# Substitutions in a minibinder against 5'-nucleotidase SurE

The target is 5'-nucleotidase SurE: MKILITNDDGIFSEGIKTLAESLSPLGEIWVVAPDGERNAISHALTLHRPLRLIDLPHRHYAVNGTPSDCINIGVNFILKEKPGLIASGINKGGNLGDDINYSGTVAAAVEGTLMGIPSFAISLVAEKDFNFKPAADFALRLARFIIKKGLPARTLLNVNVPDTEGKEINQYKITTQGKNTHNNTIEEKIDPRGVKYYWIGRENEGFEDDDTSDLKAISQRLISITPLQVDLTHYSSFKELIKWNL

The starting binder is: MTNYKVKLISSSIYFGSPQVTYEYKDFKVVTLYSAEEALGVVQAQDGKTGLHVLKKKKLKNLTKKEVKKEINKLMDKVIKEYEEKKKKYLSQ

Computed backbone of the complex, before any changes:
């Protein structure tokens, strides 16, 4: 089985290396990723300029394009066949709530899903001192399960793993996409040793009754698995709007 | 030896290939050597500017000593090109 891996942080990021090593027992690993950390501006395909491909050792390829470009080139030019799985990550920092809409990490999994390929995005919710091992270990368990069971049609998984400072984490929750307020909040907390740490999210917005959100799961130090669909139709509004007579 | 005083940050084996991360001034330099594919790769970048330089070179029929020398030469080229790129970026 071929497994295609990309990210938003670039081909030499520690997150993608840790992910590629962790998934290697499952099949033949192919890595196609941006050639630098700041190549991705948006989730769109690059259509206004030529893309350049740099062959690297171990079925690694660097592209001067977006994560979505990497998936497109990876499937259609490098592999010339659909891989059994696409994994995007491990991202430095979370992709939660409204931030999902701006994530190159998530966009790559969306691109794979549009091609009919089982796909997930995975991010480590931390601000510094990134230890990707626990998230990569979980990615292996999740990938093995997806390979065996499949995903629902036109559905990708957005996975956020809380920072455990290297400790193993297995507890997860199936979540909904949370809603960010008018500003991002950073919650400062102190661990039992008196060391400060920070959360990005809306956990202290006490007026939102959303126990199922990705933001809530992270605040509870659980892995968040959010199923996302590629169909953006707001069907409840569709039923209302067809009553319009302009 | 490179012509630049780099600081060793980490050294590991990635899919059987030596990979070394150095720091020079305010940016990182990563080297990778695949004996199987006879290929050396060097990248310089930092996370603040998004600027990067990546180069590769075929290293066929070389001894380990010759490979190290060629990787060091490639690293010198990458550092020089990165610093030139950064000077242009900061002058805009």
């Amino acid at each position: 089985m071929k497994i295609l891996i990309t990210n938003d942080d670039g081909i030499f990021s520690e997150g993608i290396k840790t992910l590629a090593e962790s998934l290697s027992p499952l099949g033949e690993i192919w890595v196609v990723a941006p050639d630098g950390e700041r190549n991705a501006i948006s989730h769109a395909l690059t259509l206004h300029r030529p893309l350049r491909l740099i062959d690297l050792p171990h079925r690694h390829y660097a592209v001067n394009g977006t994560p979505s470009d990497c998936i497109n080139i990876g499937v259609n030019f490098i592999l010339k066949e659909k891989p059994g799985l696409i994994a995007s990550g491990i991202n430095k920092g979370g992709n939660l709530g409204d931030d999902i809409n701006y994530s190159g990490t998530v966009a790559a999994a969306v691109e794979g899903t549009l091609m009919g390929i089982p796909s997930f995005a995975i991010s480590l919710v931390a601000e510094k001192d990134f230890n990707f091992k626990p998230a990569a270990d979980f990615a292996l368990r999740l990938a093995r399960f997806i390979i065996k069971k499949g995903l629902p049609a036109r559905t990708l998984l957005n996975v956020n793993v809380p920072d455990t400072e290297g400790k193993e984490i297995n507890q997860y929750k199936i979540t909904t996409q949370g809603k960010n307020t008018h500003n991002n909040t950073i919650e400062e907390k102190i661990d039992p040793r008196g060391v400060k740490y920070y959360w990005i999210g809306r956990e202290n917005e006490g007026f939102e009754d959303d126990d199922t959100s990705d933001l809530k799961a992270i605040s509870q130090r659980l892995i968040s698995i959010t199923p996302l669909q590629v169909d953006l139709t707001h069907y409840s509004s569709f039923k209302e709007l067809i009553k319009w007579n302009l | 030896m490179t012509n630049y005083k780099v600081k060793l940050i980490s050294s590991s084996i990635y899919f059987g290939s030596p990979q070394v991360t150095y720091e020079y001034k305010d940016f990182k330099v990563v080297t990778l050597y695949s004996a199987e594919e006879a290929l050396g790769v060097v990248q310089a970048q930092d996370g603040k500017t998004g600027l990067h330089v990546l180069k590769k070179k075929k290293l066929k029929n070389l001894t380990k000593k010759e490979v190290k020398k060629e990787i060091n030469k490639l690293m010198d080229k990458v550092i020089k090109e990165y610093e030139e790129k950064k000077k242009k970026y900061l002058s805009q």

Every structure and outcome here reflects how a prediction model sees the interface, and none is a laboratory measurement.

1. The starting binder serves as the first template. Substituting L to T at position 32 and E to L at position 37 is expected to reduce affinity greatly. In the template, both binder residues rest against target P57, and E37 also hydrogen-bonds to the backbone of target H58. Threonine offers less nonpolar surface, and a leucine side chain cannot make that bond. Either loss could matter, but the model cannot place this design reliably.

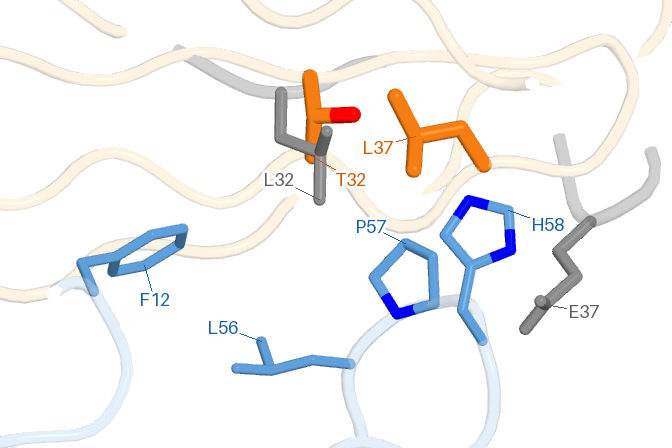
L to T at 32 and E to L at 37, overlaid on the template's pose, with old side chains gray, new ones orange and target F12, L56, P57 and H58 blue. The close-ups each come from a single predicted structure, whose polar contacts are dashed; the text follows the consensus of the predictions, so the two can differ.

2. With L to E at position 32 and G to P at position 47, computed binding goes down sharply. No dependable complex emerges. Glutamate puts a charge where leucine met the nonpolar ring of target P57, while proline restricts a binder loop that only grazes target E37. Both are plausible causes.

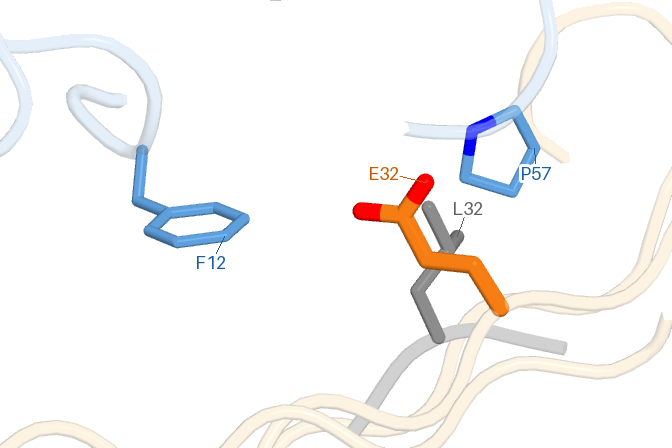
L to E at 32, with target F12 and P57.

3. A design with E to F at position 37 and K to R at position 48 is far less likely to bind, by the model. Its placement is uncertain. Binder K48 has no lasting contact in the template, so suspicion leans toward position 37, where phenylalanine adds bulk and cannot hydrogen-bond to target H58, though the pairing leaves this unproven.

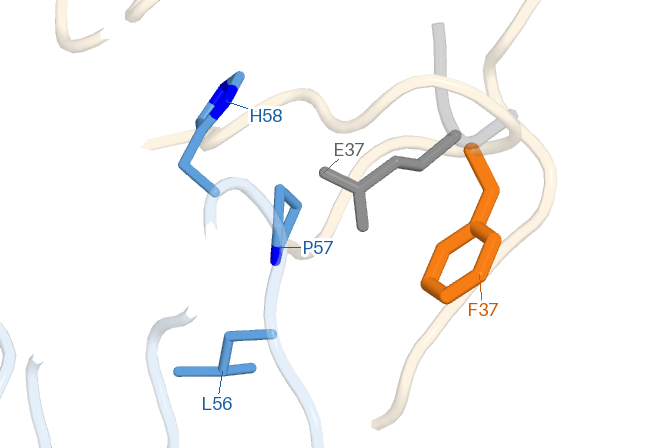
E to F at 37, overlaid on the template's pose, with target L56, P57 and H58.

4. Combining Y to F at position 14 with L to E at position 32 sends computed binding far down. In the template, binder Y14 lies against target K17, E21 and H60 and hydrogen-bonds to H60. Phenylalanine keeps the ring but lacks the hydroxyl. The model finds no convincing arrangement, as in design 2, which shares E32, so the hydroxyl's value cannot be judged here.

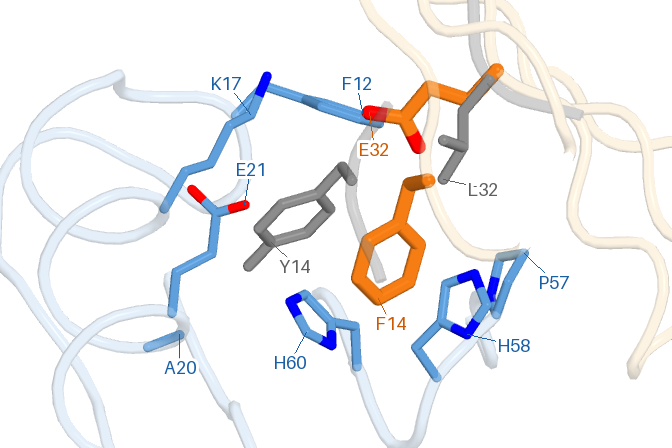
Y to F at 14 and L to E at 32, overlaid on the template's pose, with target residues including K17, E21, P57 and H60.

5. Together, Q to M at position 19 and Q to F at position 43 are expected to enhance affinity. Binder M19 gives up a hydrogen bond to target K17 but still lies against it, and now reaches target F12. Binder F43 stays on F12 and loses a hydrogen bond to the backbone of target D35. Surrounding an aromatic ring with nonpolar groups seems to outweigh the lost bonds, although neither substitution can be credited alone. This design becomes the template.

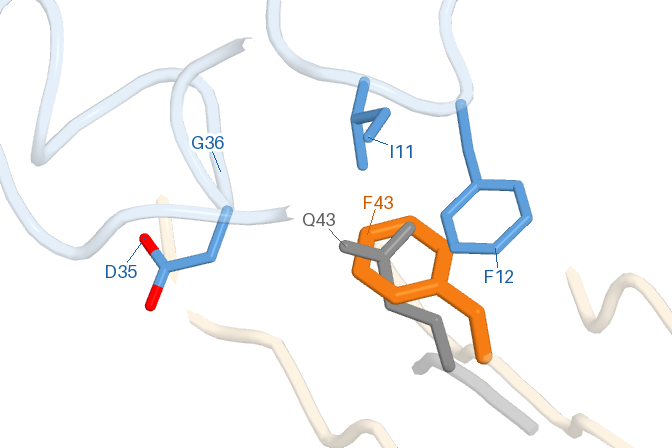
Q to F at 43, with target I11, F12, D35 and G36.

6. Computed binding drops steeply with Q to E at position 45. Binder Q45 only brushes target D35, G36 and E37, and the new design has no reliable placement. Glutamate is nearly the same shape as glutamine, so repulsion from this acidic loop is the likely cause. Charge can matter even where direct contact is slight.

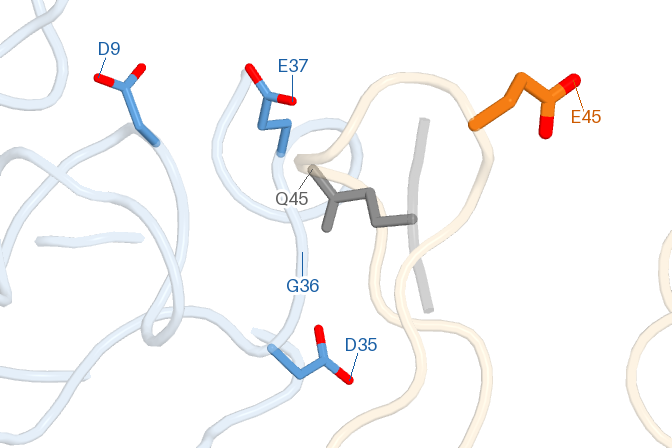
Q to E at 45, overlaid on the template's pose, with target D9, D35, G36 and E37.

7. The substitution F to M at position 15 is expected to reduce affinity. From a binder loop, F15 touches target A20, E21, S24, I29, H58 and H60. Methionine no longer reaches S24 or I29, which suggests that a slender, flexible chain fills this site less well than a broad ring.

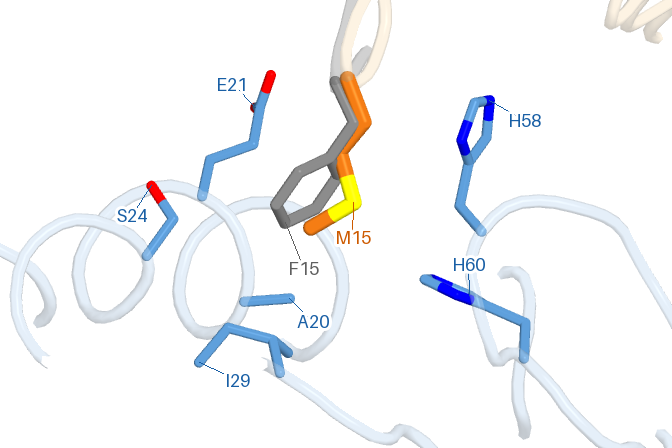
F to M at 15, with target A20, E21, S24, I29, H58 and H60.

8. By the model, L to I at position 32 with Y to D at position 89 makes binding much less likely. Binder I32 keeps target P57 and adds F12, while position 89, in the binder's helix, has no persistent contact before or after. The binder shifts: its K56 gains a salt bridge to target D55, but its Y14, F15 and E37 lose their packing against target E21, S24 and P57, respectively. Isoleucine's different branching or a disturbed helix could be responsible.

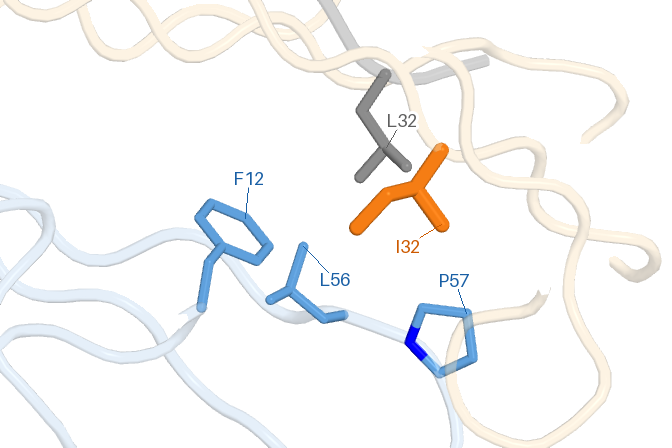
L to I at 32, with the template overlaid on the new pose beside target F12, L56 and P57.

9. After M to Y at position 19 and E to M at position 37, computed binding is essentially unchanged. Binder Y19 still meets target F12 and K17 and adds a hydrogen bond to the F12 backbone. Binder M37 stays against target P57 but loses the bond to H58. A gain may offset a loss, or both may be neutral. Neither substitution is carried forward.

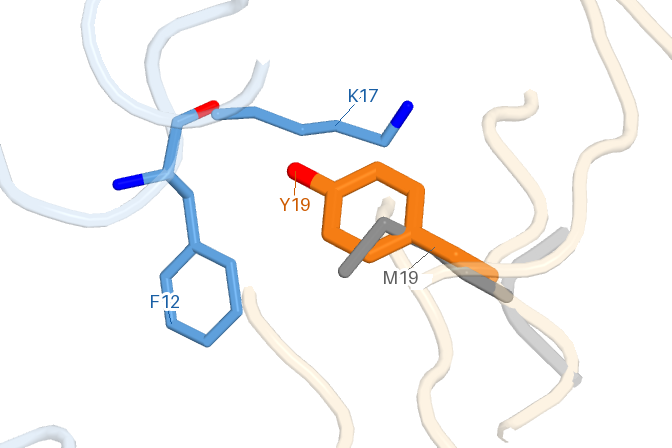
M to Y at 19, with target F12 and K17.

10. On its own, E to K at position 37 lowers computed binding. The lysine forms a salt bridge with target D55 but abandons glutamate's contact with P57 and its bond to the H58 backbone. Binder L54 also parts from target L56. The new charge pair apparently does not repay the loss of close fit.

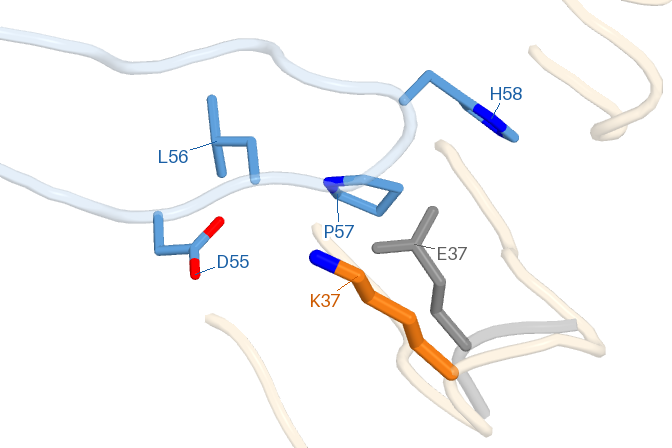
E to K at 37, with target D55, L56, P57 and H58.

11. Pairing F to M at position 15 with G to S at position 47 is expected to reduce affinity severely. Binder M15 loses target S24 and I29, and this time H60 too, while S47 loses glycine's faint contact with target E37. The drop exceeds that of design 7, so serine seems to add a cost, perhaps because the loop needs glycine's backbone freedom.

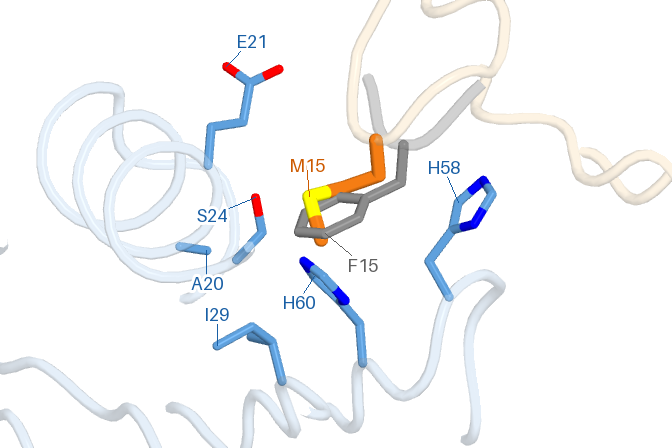
F to M at 15, beside target A20, E21, S24, I29, H58 and H60.

12. With Y to M at position 14, the design is much less likely to bind, by the model. Methionine still touches target H60, and its backbone hydrogen-bonds to H58, but the bond to H60 and the contacts with K17 and E21 disappear. Binder F15 and L54 also lose target S24 and L56, respectively. Tyrosine probably suits this site because it spans the target's helix and strand while supplying a polar group.

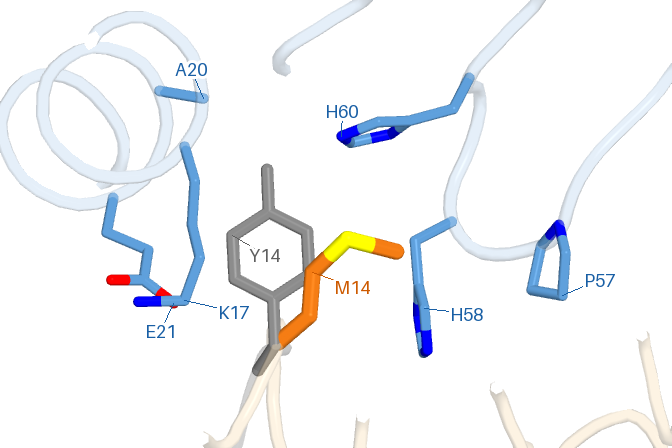
Y to M at 14, with target K17, A20, E21, P57, H58 and H60.

13. Computed binding goes down with E to Q at position 37 and H to K at position 52. Binder Q37 preserves glutamate's contacts. Binder H52 lies against target D35 and G36 and hydrogen-bonds to D35, whereas K52 forms a salt bridge with D35, leaves G36 and approaches the positive target R38. Binder M19 also loses target F12. Repulsion from R38 may undercut the salt bridge, though a cost from Q37 cannot be excluded.

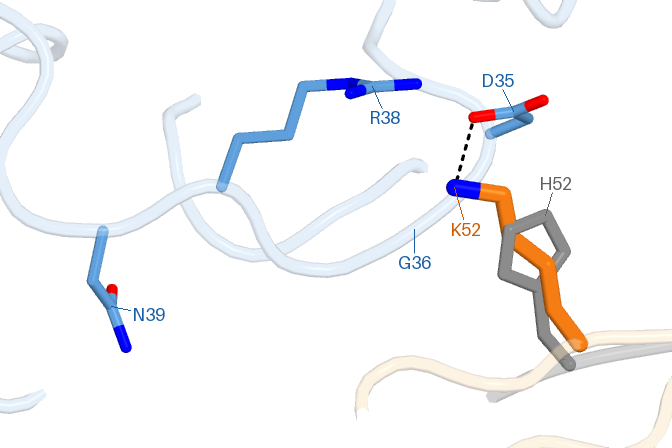
H to K at 52, with target D35, G36, R38 and N39.

14. A large reduction in affinity is expected from F to V at position 43 with K to W at position 48. The model cannot settle on a bound position. Valine may be too short to cover target F12 as binder F43 does, and tryptophan adds a bulky ring at a loop position with no stable target partner. Their effects cannot be separated.

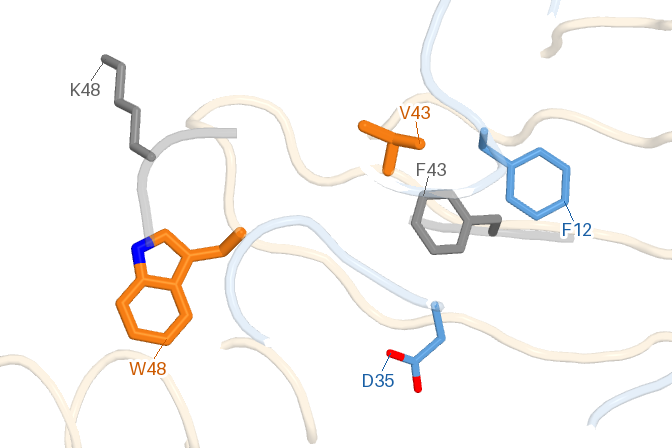
F to V at 43 and K to W at 48, overlaid on the template's pose, with target F12 and D35.

15. With L to M at position 39 and K to E at position 65, the design is more likely to bind, by the model. Binder M39 rests on target P57 as leucine did, and position 65, in the helix, has no regular target contact in either form. Elsewhere, binder K56 gains a salt bridge to target D55, while binder F15 loses target H60. These changes do not clearly explain the gain. Both substitutions enter the template.

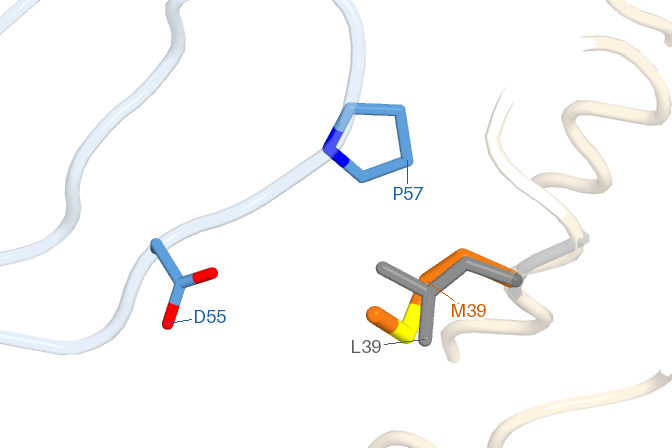
L to M at 39, with target D55 and P57.

16. Substituting L to W at position 32 makes computed binding go up. Where leucine touched only target P57, tryptophan also reaches F12, H58 and H60. Binder F15 loses target S24 but regains H60 and makes a backbone hydrogen bond to H58, and binder V41 picks up target F12. The large ring appears to join neighboring patches into a continuous surface. The earlier losses involving this position all came with smaller residues and a second substitution. W32 is kept.

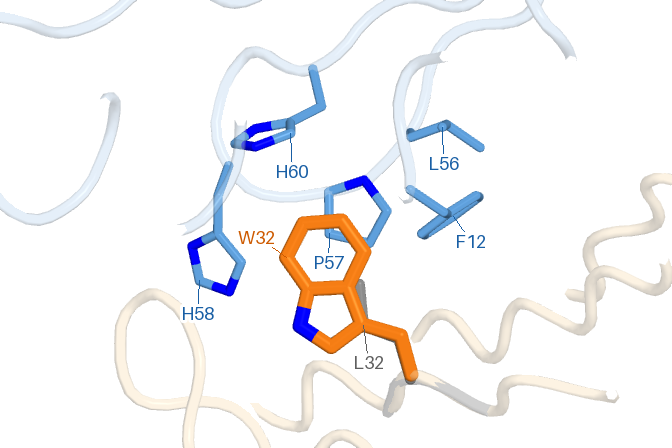
L to W at 32, with target F12, L56, P57, H58 and H60.

Design 16 is the best overall and is expected to enhance affinity greatly over the starting binder. It carries M19, W32, M39, F43 and E65.

Its sequence is: MTNYKVKLISSSIYFGSPMVTYEYKDFKVVTWYSAEEAMGVVFAQDGKTGLHVLKKKKLKNLTKEEVKKEINKLMDKVIKEYEEKKKKYLSQ

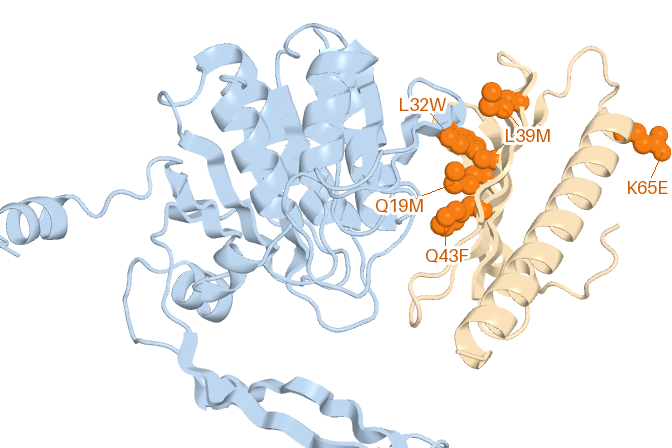
The final complex, with the target pale blue, the binder pale orange and the side chains that differ from the start as orange spheres.

Against SurE, the predictions favor a binder whose strands lay a broad nonpolar face over target F12, I54, L56 and P57. Tryptophan at binder position 32 has the clearest support, since it raises computed binding by itself. Binder M19, F43 and M39 also suit this face, although each arrives with another substitution, and V41 and L54 complete it without being tested. Beside this face, the model prefers aromatic residues at binder positions 14 and 15, against the target's helix and H60. Methionine is a poorer replacement for either.

The favored polar contacts are closely fitted ones: binder E37 with the backbone of target H58, binder H52 with target D35, and the untested binder S17 and K56 with target H58 and D55, respectively. The predictions argue against a negative charge at binder position 45, near the target's acidic loop, and against lysines that gain a salt bridge at the expense of packing. More tentatively, because the evidence comes from paired substitutions, they discourage threonine, isoleucine or glutamate at position 32, a small side chain at 43, and replacing the glycine at 47.